Antibody Fv designs against a nucleoid-associated protein

The target is a nucleoid-associated protein from a marine sediment metagenome, possibly a single domain of it: MNKKIVGESGAGLVKITLNYLGKAIQVEIDDLIFKETDKQLVSDLFVAALNNVFEKYDTIIKEQIAKTYGIGKNTSLPPLMPGTNGFKN

Starting antibody Fv, numbered sequentially along each chain: VH: QVQLKQSGPGLVQPSQSLSITCTVSGFSLTSYGVHWVRQSPGKGLEWLGVIWSGGGTSYNTPFTSRLSINKDNSKSQVFFKMNSLQSNDTAIYYCARQPNDYDTYFDYWGQGTLVTVSA VL: DILLTQSPVILSVSPGERVSFSCRASQSVSIVLHWYQQRTNGSPRLLIKYVRKLESGIPSRFSGSGSGTDFTLSINSVESEDIADYYCQQSRSSPTTFGAGTKLELK

Predicted starting complex, target first:
């Protein structure tokens, strides 16, 4: 209930926190980002942090559901969050 | 204890192929990309290519025709192969880990493999 | 490809001195610049990422600054264990590239 899932990019320059309901509850932005004039880099870092936190959320919540209901890890669960793969793949 | 261990030194005849195996421990190849970088007196540190966590590859342009990177996730091994070596390919070859798919810097490096291409 | 020019080629200092390493890029790399240390017969070791973010386990005497095309690595009080070659790396543009290095040696 008070558990949080943190995604990040740029070695922590951008951090995005979700709760276990998938609601975004915090964004932490390093001062380097506020001074940055390369808008494409800043945008890319935010996208990367979002994709990172979505991937973590999907993995953690699926594992939690599997533990709570005694469901095997190989059971097909629907995706919980949009696109969690292939940012740089 | 993250480690990348490379196969030993090599003497290679001109026009032959180089193969290096990078065996990793302390992390999964399904979660981290592995890069190859070489170091030579002529060009210093030079990025060669990467195999991503998902298995895709990208190569530096001069090497696209002769470099192949593959892996076996279950054996925790990355395989580097470069064809048609010449004397200017004499270098120390490193495998190196990228800490996540989004930030391209290398937090752990192999010990290096000295490759000498005979004249 | 983005060229990184490091200067000087060699820095000779006495223990306890402050030293600075310069890295200049041929075009802007914003803040996507990293620093490595390499001791004799060793592999490169990550020191600093994104200009000034210290890697875990790196002593606080190391610091970095800069943005765009001009970057500096500093050691505020050189110790004998700091004798090594130092390299900058940009990863703003593919391919990622490295400077030619600066050797730090004792007088």

Nothing here has been tested at the bench, so all structures and changes in binding are computed predictions.

Design 1. Heavy-chain D103N with light-chain Y50E makes predicted affinity fall sharply. In the starting template, Asp103 hydrogen-bonds to the backbone of target Gly10, and Tyr50 rests against target Gly10 and Leu13. The variant has no reliable pose, but glutamate is plausibly a poor substitute for a ring on this nonpolar patch.

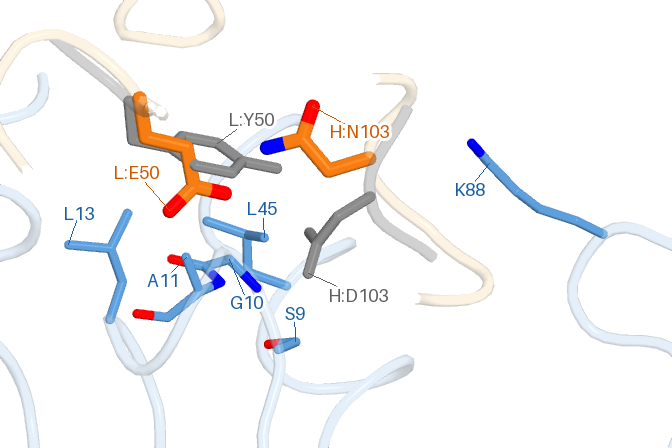
Light-chain Y50E and heavy-chain D103N, overlaid on the template's pose near target Gly10 and Leu13, with old side chains gray, new ones orange and target residues blue. Throughout, dashed lines are the polar contacts of just the one model drawn; the discussion ignores those that don't recur across predictions.

Design 2. With heavy-chain Q98L and Y102N, the modelled interface deteriorates badly. Tyr102 spans target Ala48, Asn51, Asn52 and Phe87, whereas the smaller asparagine reaches only Ala48. The pose moves, and heavy-chain Asp103 loses its bond to target Gly10. Position 98 makes no lasting contact either way, so the missing ring is the likelier cause.

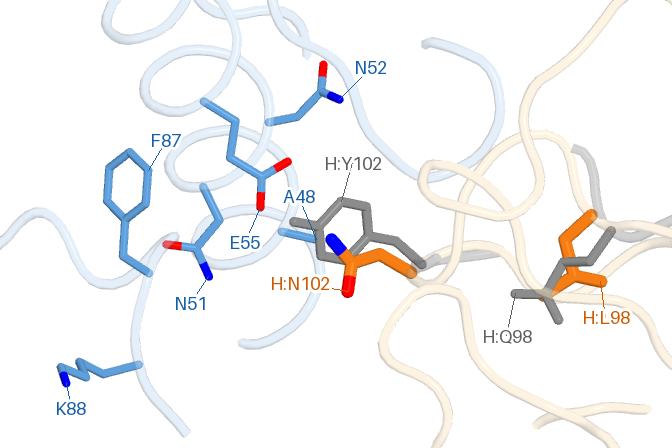
Heavy-chain Y102N and Q98L near target Ala48, Asn51, Asn52 and Phe87.

Design 3. Heavy-chain Y105W plus light-chain S30G and R92H ranks far lower. In the template, Tyr105 lies against target Ala11, Ser30 hydrogen-bonds to target Glu36 and Asp38, and Arg92 forms a salt bridge with Asp38 while leaning on target Leu41. No pose can be trusted afterward. Histidine, shorter and mostly neutral, probably cannot sustain the bridge.

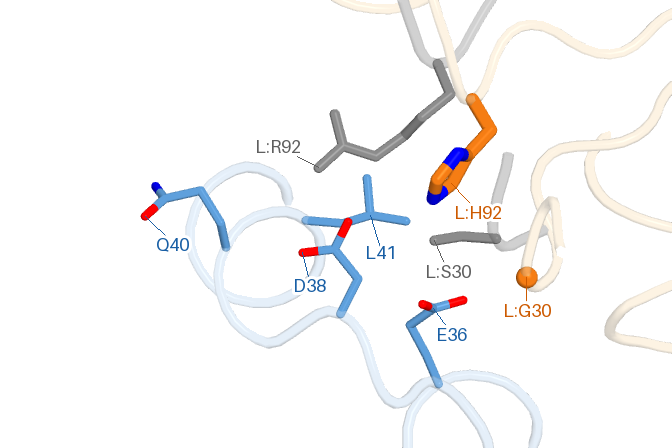
Light-chain R92H and S30G beside target Glu36, Asp38 and Leu41.

Design 4. Computed binding goes down steeply with heavy-chain G54Q and light-chain Y50R. Gly54 only grazes target Asn89, while Tyr50 covers target Gly10 and Leu13. The new placement is uncertain, but a positive charge may suit that patch no better than a negative one.

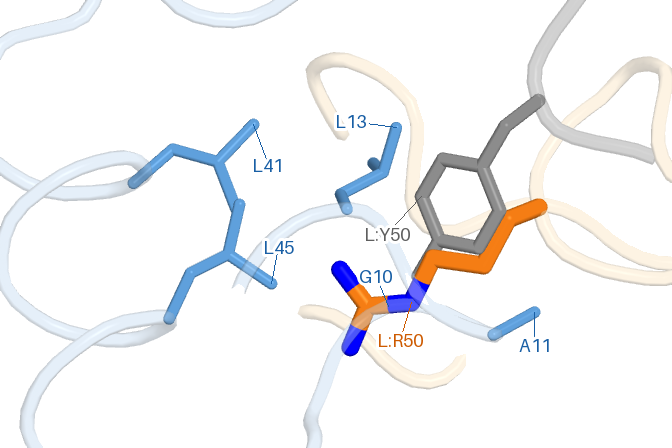
Light-chain Y50R beside target Gly10, Ala11 and Leu13.

Design 5. Combining heavy-chain Y105F with light-chain S30A and Y50H gives a design that badly underperforms in silico. Two hydroxyls go, including the one Ser30 offers target Glu36 and Asp38, and a smaller, more polar ring replaces Tyr50. Without a dependable pose the cause stays open, although position 50 is a recurring suspect.

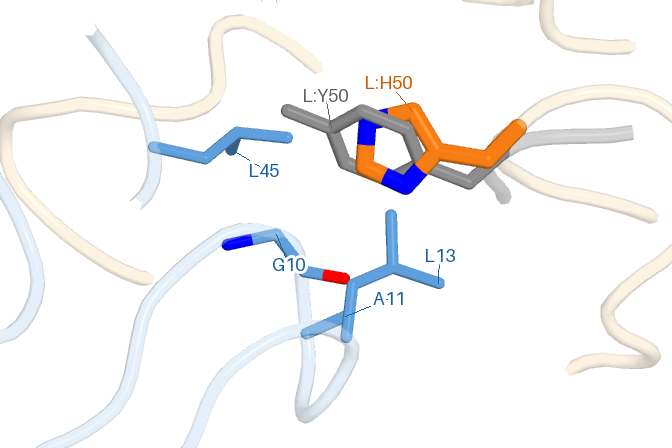
Light-chain Y50H near target Gly10, Ala11 and Leu13.

Design 6. Heavy-chain D101E and Y102I rank lower than the template. Glu101 brushes target Lys88 and Asn89, hardly more than aspartate does. Ile102 keeps target Ala48 but gives up Asn51, Asn52 and Phe87, suggesting that the position needs the ring's breadth as well as hydrophobicity.

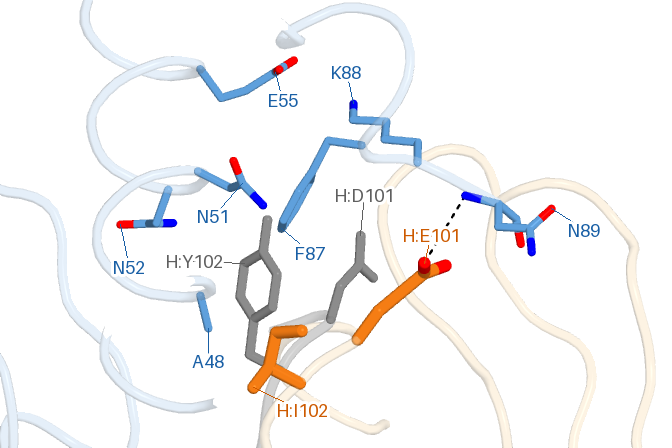
Heavy-chain Y102I and D101E near target Ala48, Asn52, Phe87 and Lys88.

Design 7. With heavy-chain N100T and light-chain R52D, predicted affinity rises. Position 100 makes no stable contact before or after, and Asp52 only skims the target Leu32 that arginine lay against. Elsewhere, heavy-chain Asp101 settles against target Lys88, heavy-chain Tyr102 trades target Asn52 for Asp44 and Leu45, and light-chain Lys53 leaves target Leu13. The benefit may come from this reseating, which cannot be assigned to either swap. Both enter the template.

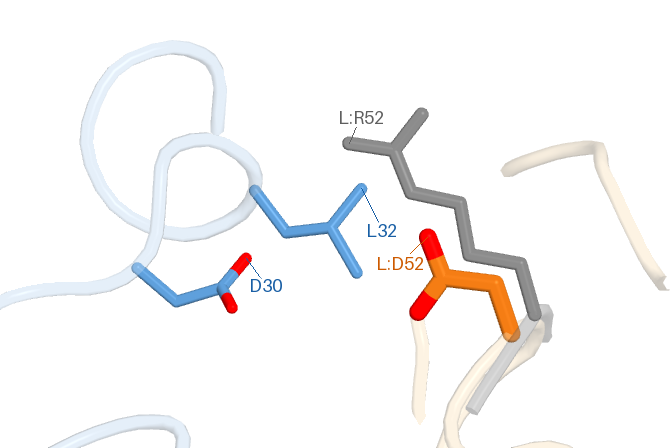
Light-chain R52D beside target Asp30 and Leu32.

Design 8. Heavy-chain G54D, G56S and D103S send computed binding far down. The glycines' faint contacts with target Phe87 and Asn89 vanish, and Ser103 does not keep the bond to target Gly10. Heavy-chain Asp101 leaves target Lys88 to bond with the Gly10 and Ala11 backbone instead, while heavy-chain Tyr102 loses target Ala48 and light-chain Lys53 loses Ala11. That backbone seems to attract a carboxylate, even at a cost to the surrounding packing.

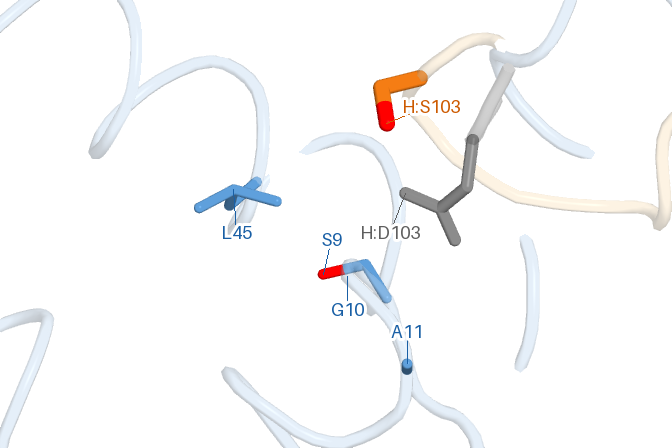
Heavy-chain D103S near target Ser9, Gly10 and Ala11.

Design 9. The modelled interface deteriorates severely with heavy-chain W52Q and S53F and light-chain R92N. In the template, Trp52 lies on target Asn89 and Ser53 just reaches target Gly86 and Phe87. The variant's pose is unresolved. Asparagine lacks the charge and length that Arg92 brings to target Asp38 and Leu41, though the heavy-chain swaps may also matter.

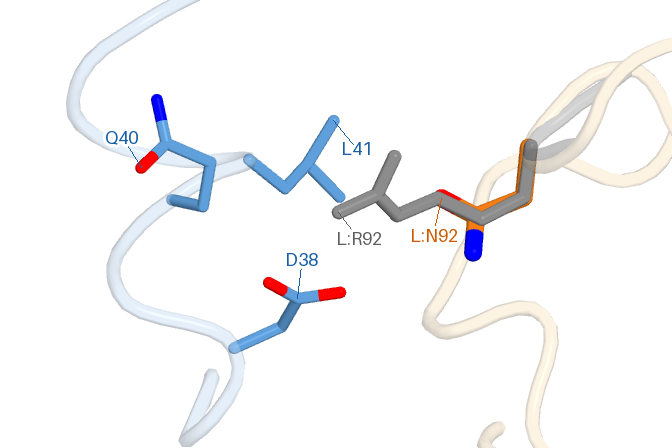
Light-chain R92N, overlaid on the template's pose, beside target Asp38 and Leu41.

Design 10. Heavy-chain W52Q, now with light-chain K53F and R92I, ranks far lower. Lys53 pairs with target Asp30 and touches Ala11, and Arg92 pairs with target Asp38. No credible pose emerges. Nonpolar side chains can form neither salt bridge, which likely contributes.

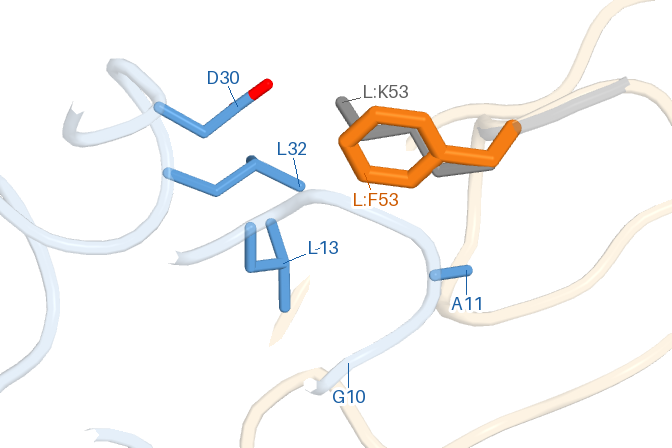
Light-chain K53F, overlaid on the template's pose, near target Ala11, Leu13 and Asp30.

Design 11. Predicted affinity falls a long way with heavy-chain G54S and D103Y and light-chain K53R. Ser54 meets target Asn89, and Arg53 keeps the bridge to target Asp30 while adding Leu13. Tyr103 exchanges the Gly10 hydrogen bond for packing on target Leu41 and Leu45, and heavy-chain Tyr102 loses Leu45. As in design 8, heavy-chain Asp101 moves from target Lys88 to the Gly10 and Ala11 backbone, which points to the removal of Asp103 as the problem.

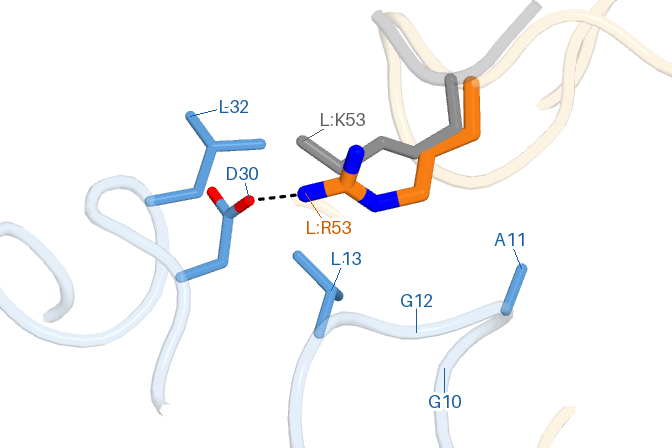
Light-chain K53R near target Ala11, Leu13 and Asp30.

Design 12. Heavy-chain G56S with light-chain V51L and S93R outperforms the template in silico. Ser56 drops glycine's marginal contact with target Asn89, and position 93 remains without a steady partner. Leu51 reaches target Leu32, which the shorter valine does not, and light-chain Ile31 joins it there. This hydrophobic cluster is the most plausible explanation, though its effect is not isolated. All three swaps carry forward.

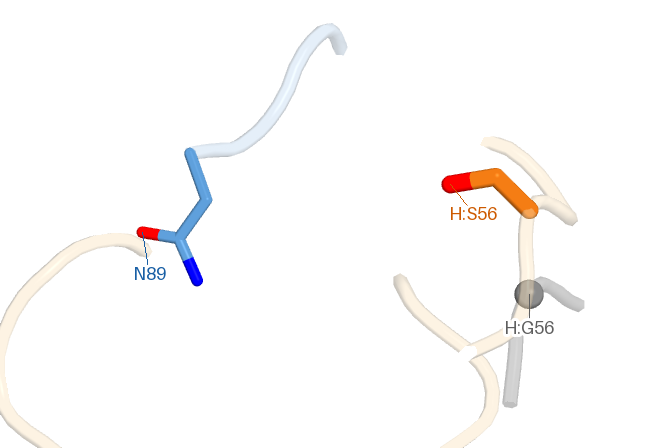
Heavy-chain G56S near target Asn89.

Design 13. Computed binding goes up with heavy-chain G54E and D101S and light-chain S30A. Glu54 makes a glancing contact with target Lys88, and Ser101 sheds aspartate's weak contacts with target Phe87, Lys88 and Asn89. Ala30 gives up serine's hydrogen bond to target Glu36 and sits loosely by Glu36, Asp38 and Leu41. The contacts do not explain the gain. This design becomes the template.

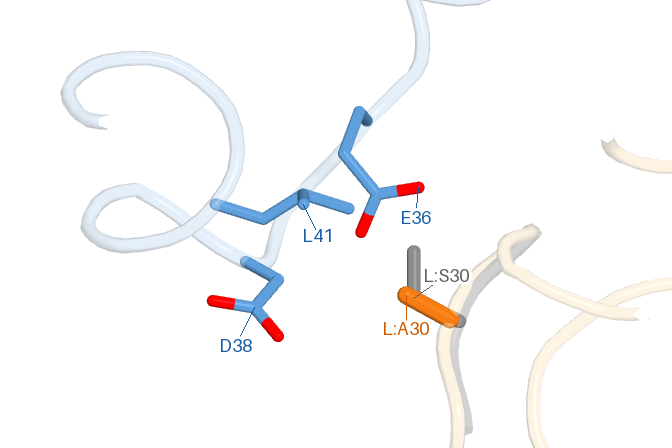
Light-chain S30A beside target Glu36, Asp38 and Leu41.

Design 14. After heavy-chain T104L and light-chain A30N, the modelled interface deteriorates. Position 104 has no persistent contact in either form. Asn30 hydrogen-bonds to target Glu36 and presses on Leu41, and heavy-chain Asp103 gains a backbone bond to target Ala11, while light-chain Lys53 slips off target Leu13. Extra hydrogen bonds evidently do not guarantee a better prediction.

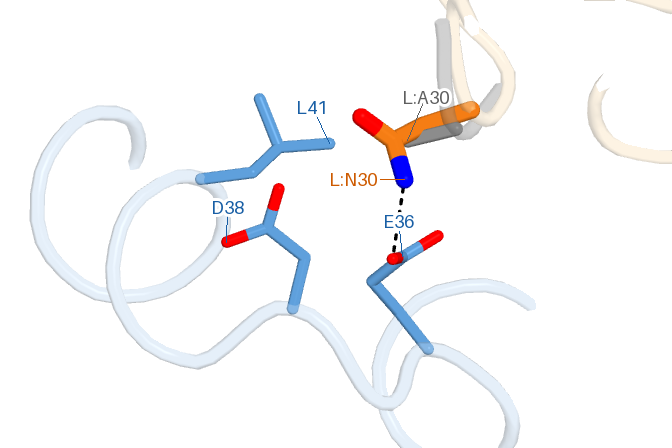
Light-chain A30N near target Glu36, Asp38 and Leu41.

Design 15. Heavy-chain G33I, S101D and T104V leave predicted affinity about level, and the template stays. None of these positions holds a target contact before or after. Aspartate returns to 101 without an evident penalty, so D101S may not be what helped design 13.

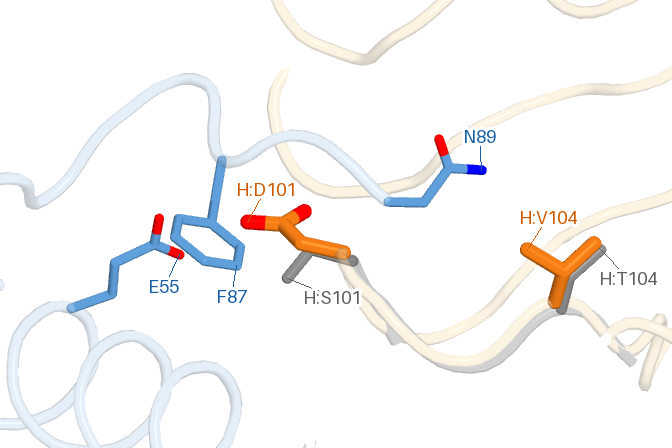
Heavy-chain S101D and T104V, with target Glu55, Phe87 and Asn89.

Design 16. The pairing of heavy-chain W52H and light-chain V32M ranks much lower. Neither tryptophan nor histidine at 52 steadily engages the target here, and Met32 contacts target Leu41 as valine does. However, light-chain Ile31 loses target Leu13 and Leu32, and light-chain Lys53 loses Ala11. The longer methionine may push its neighbors away, although an indirect effect of W52H is possible.

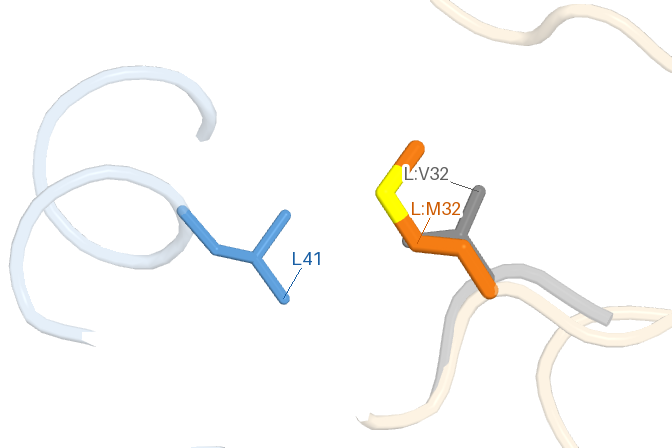
Light-chain V32M beside target Leu41.

Design 17. Heavy-chain Y102I with light-chain A30Y and K53R underperforms by a wide margin in silico. Ile102 retains target Asp44 and Ala48 but loses Leu45. Tyr30 lies against target Glu36 and Asp38, Arg53 reproduces lysine's contacts, and heavy-chain Asp103 packs closer to target Gly10. The lost ring at 102 and the added bulk at 30 are both plausible causes.

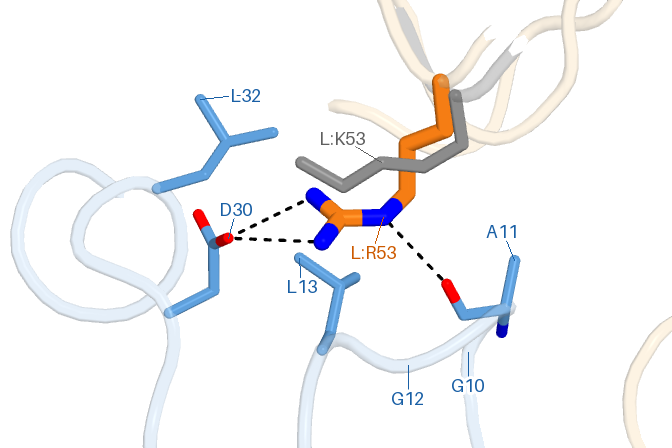
Light-chain K53R alongside target Ala11, Leu13 and Asp30.

Design 13 is the best overall, ranking far above the start with a confidently predicted interface. It carries heavy-chain G54E, G56S, N100T and D101S, and light-chain S30A, V51L, R52D and S93R.

Final sequence: VH: QVQLKQSGPGLVQPSQSLSITCTVSGFSLTSYGVHWVRQSPGKGLEWLGVIWSEGSTSYNTPFTSRLSINKDNSKSQVFFKMNSLQSNDTAIYYCARQPTSYDTYFDYWGQGTLVTVSA VL: DILLTQSPVILSVSPGERVSFSCRASQSVAIVLHWYQQRTNGSPRLLIKYLDKLESGIPSRFSGSGSGTDFTLSINSVESEDIADYYCQQSRRSPTTFGAGTKLELK

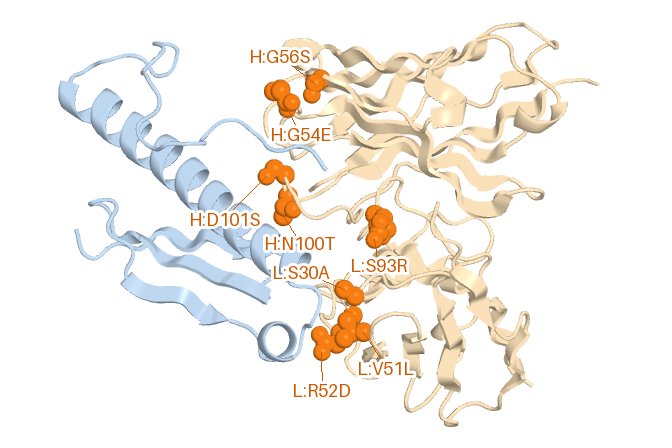
The final complex, with the target pale blue, the binder pale orange and side chains that differ from the start as orange spheres.

The predictions favor a binder that covers this target's nonpolar patches and meets nearby acids with positive charges, though every swap is tested in combination, so individual roles are inferred. On the heavy chain, they favor a broad aromatic, Tyr102, across target Asp44, Leu45 and Ala48, and a carboxylate, Asp103, at the Gly10 backbone. On the light chain, they favor Tyr50 over target Gly10, Ala11 and Leu13, with Lys49 beside Ala11. Aliphatic Ile31 and Leu51 cover target Leu32, compact Val32 meets Leu41, and Lys53 and Arg92 bridge to target Asp30 and Asp38. A small residue suffices at light-chain 30.

The predictions disfavor replacing either of those tyrosines, removing Asp103 or giving up the salt bridges. Extra bulk at light-chain 30 or 32 also calls for caution, as does replacing heavy-chain Trp52, even though it has no steady contact in the final model.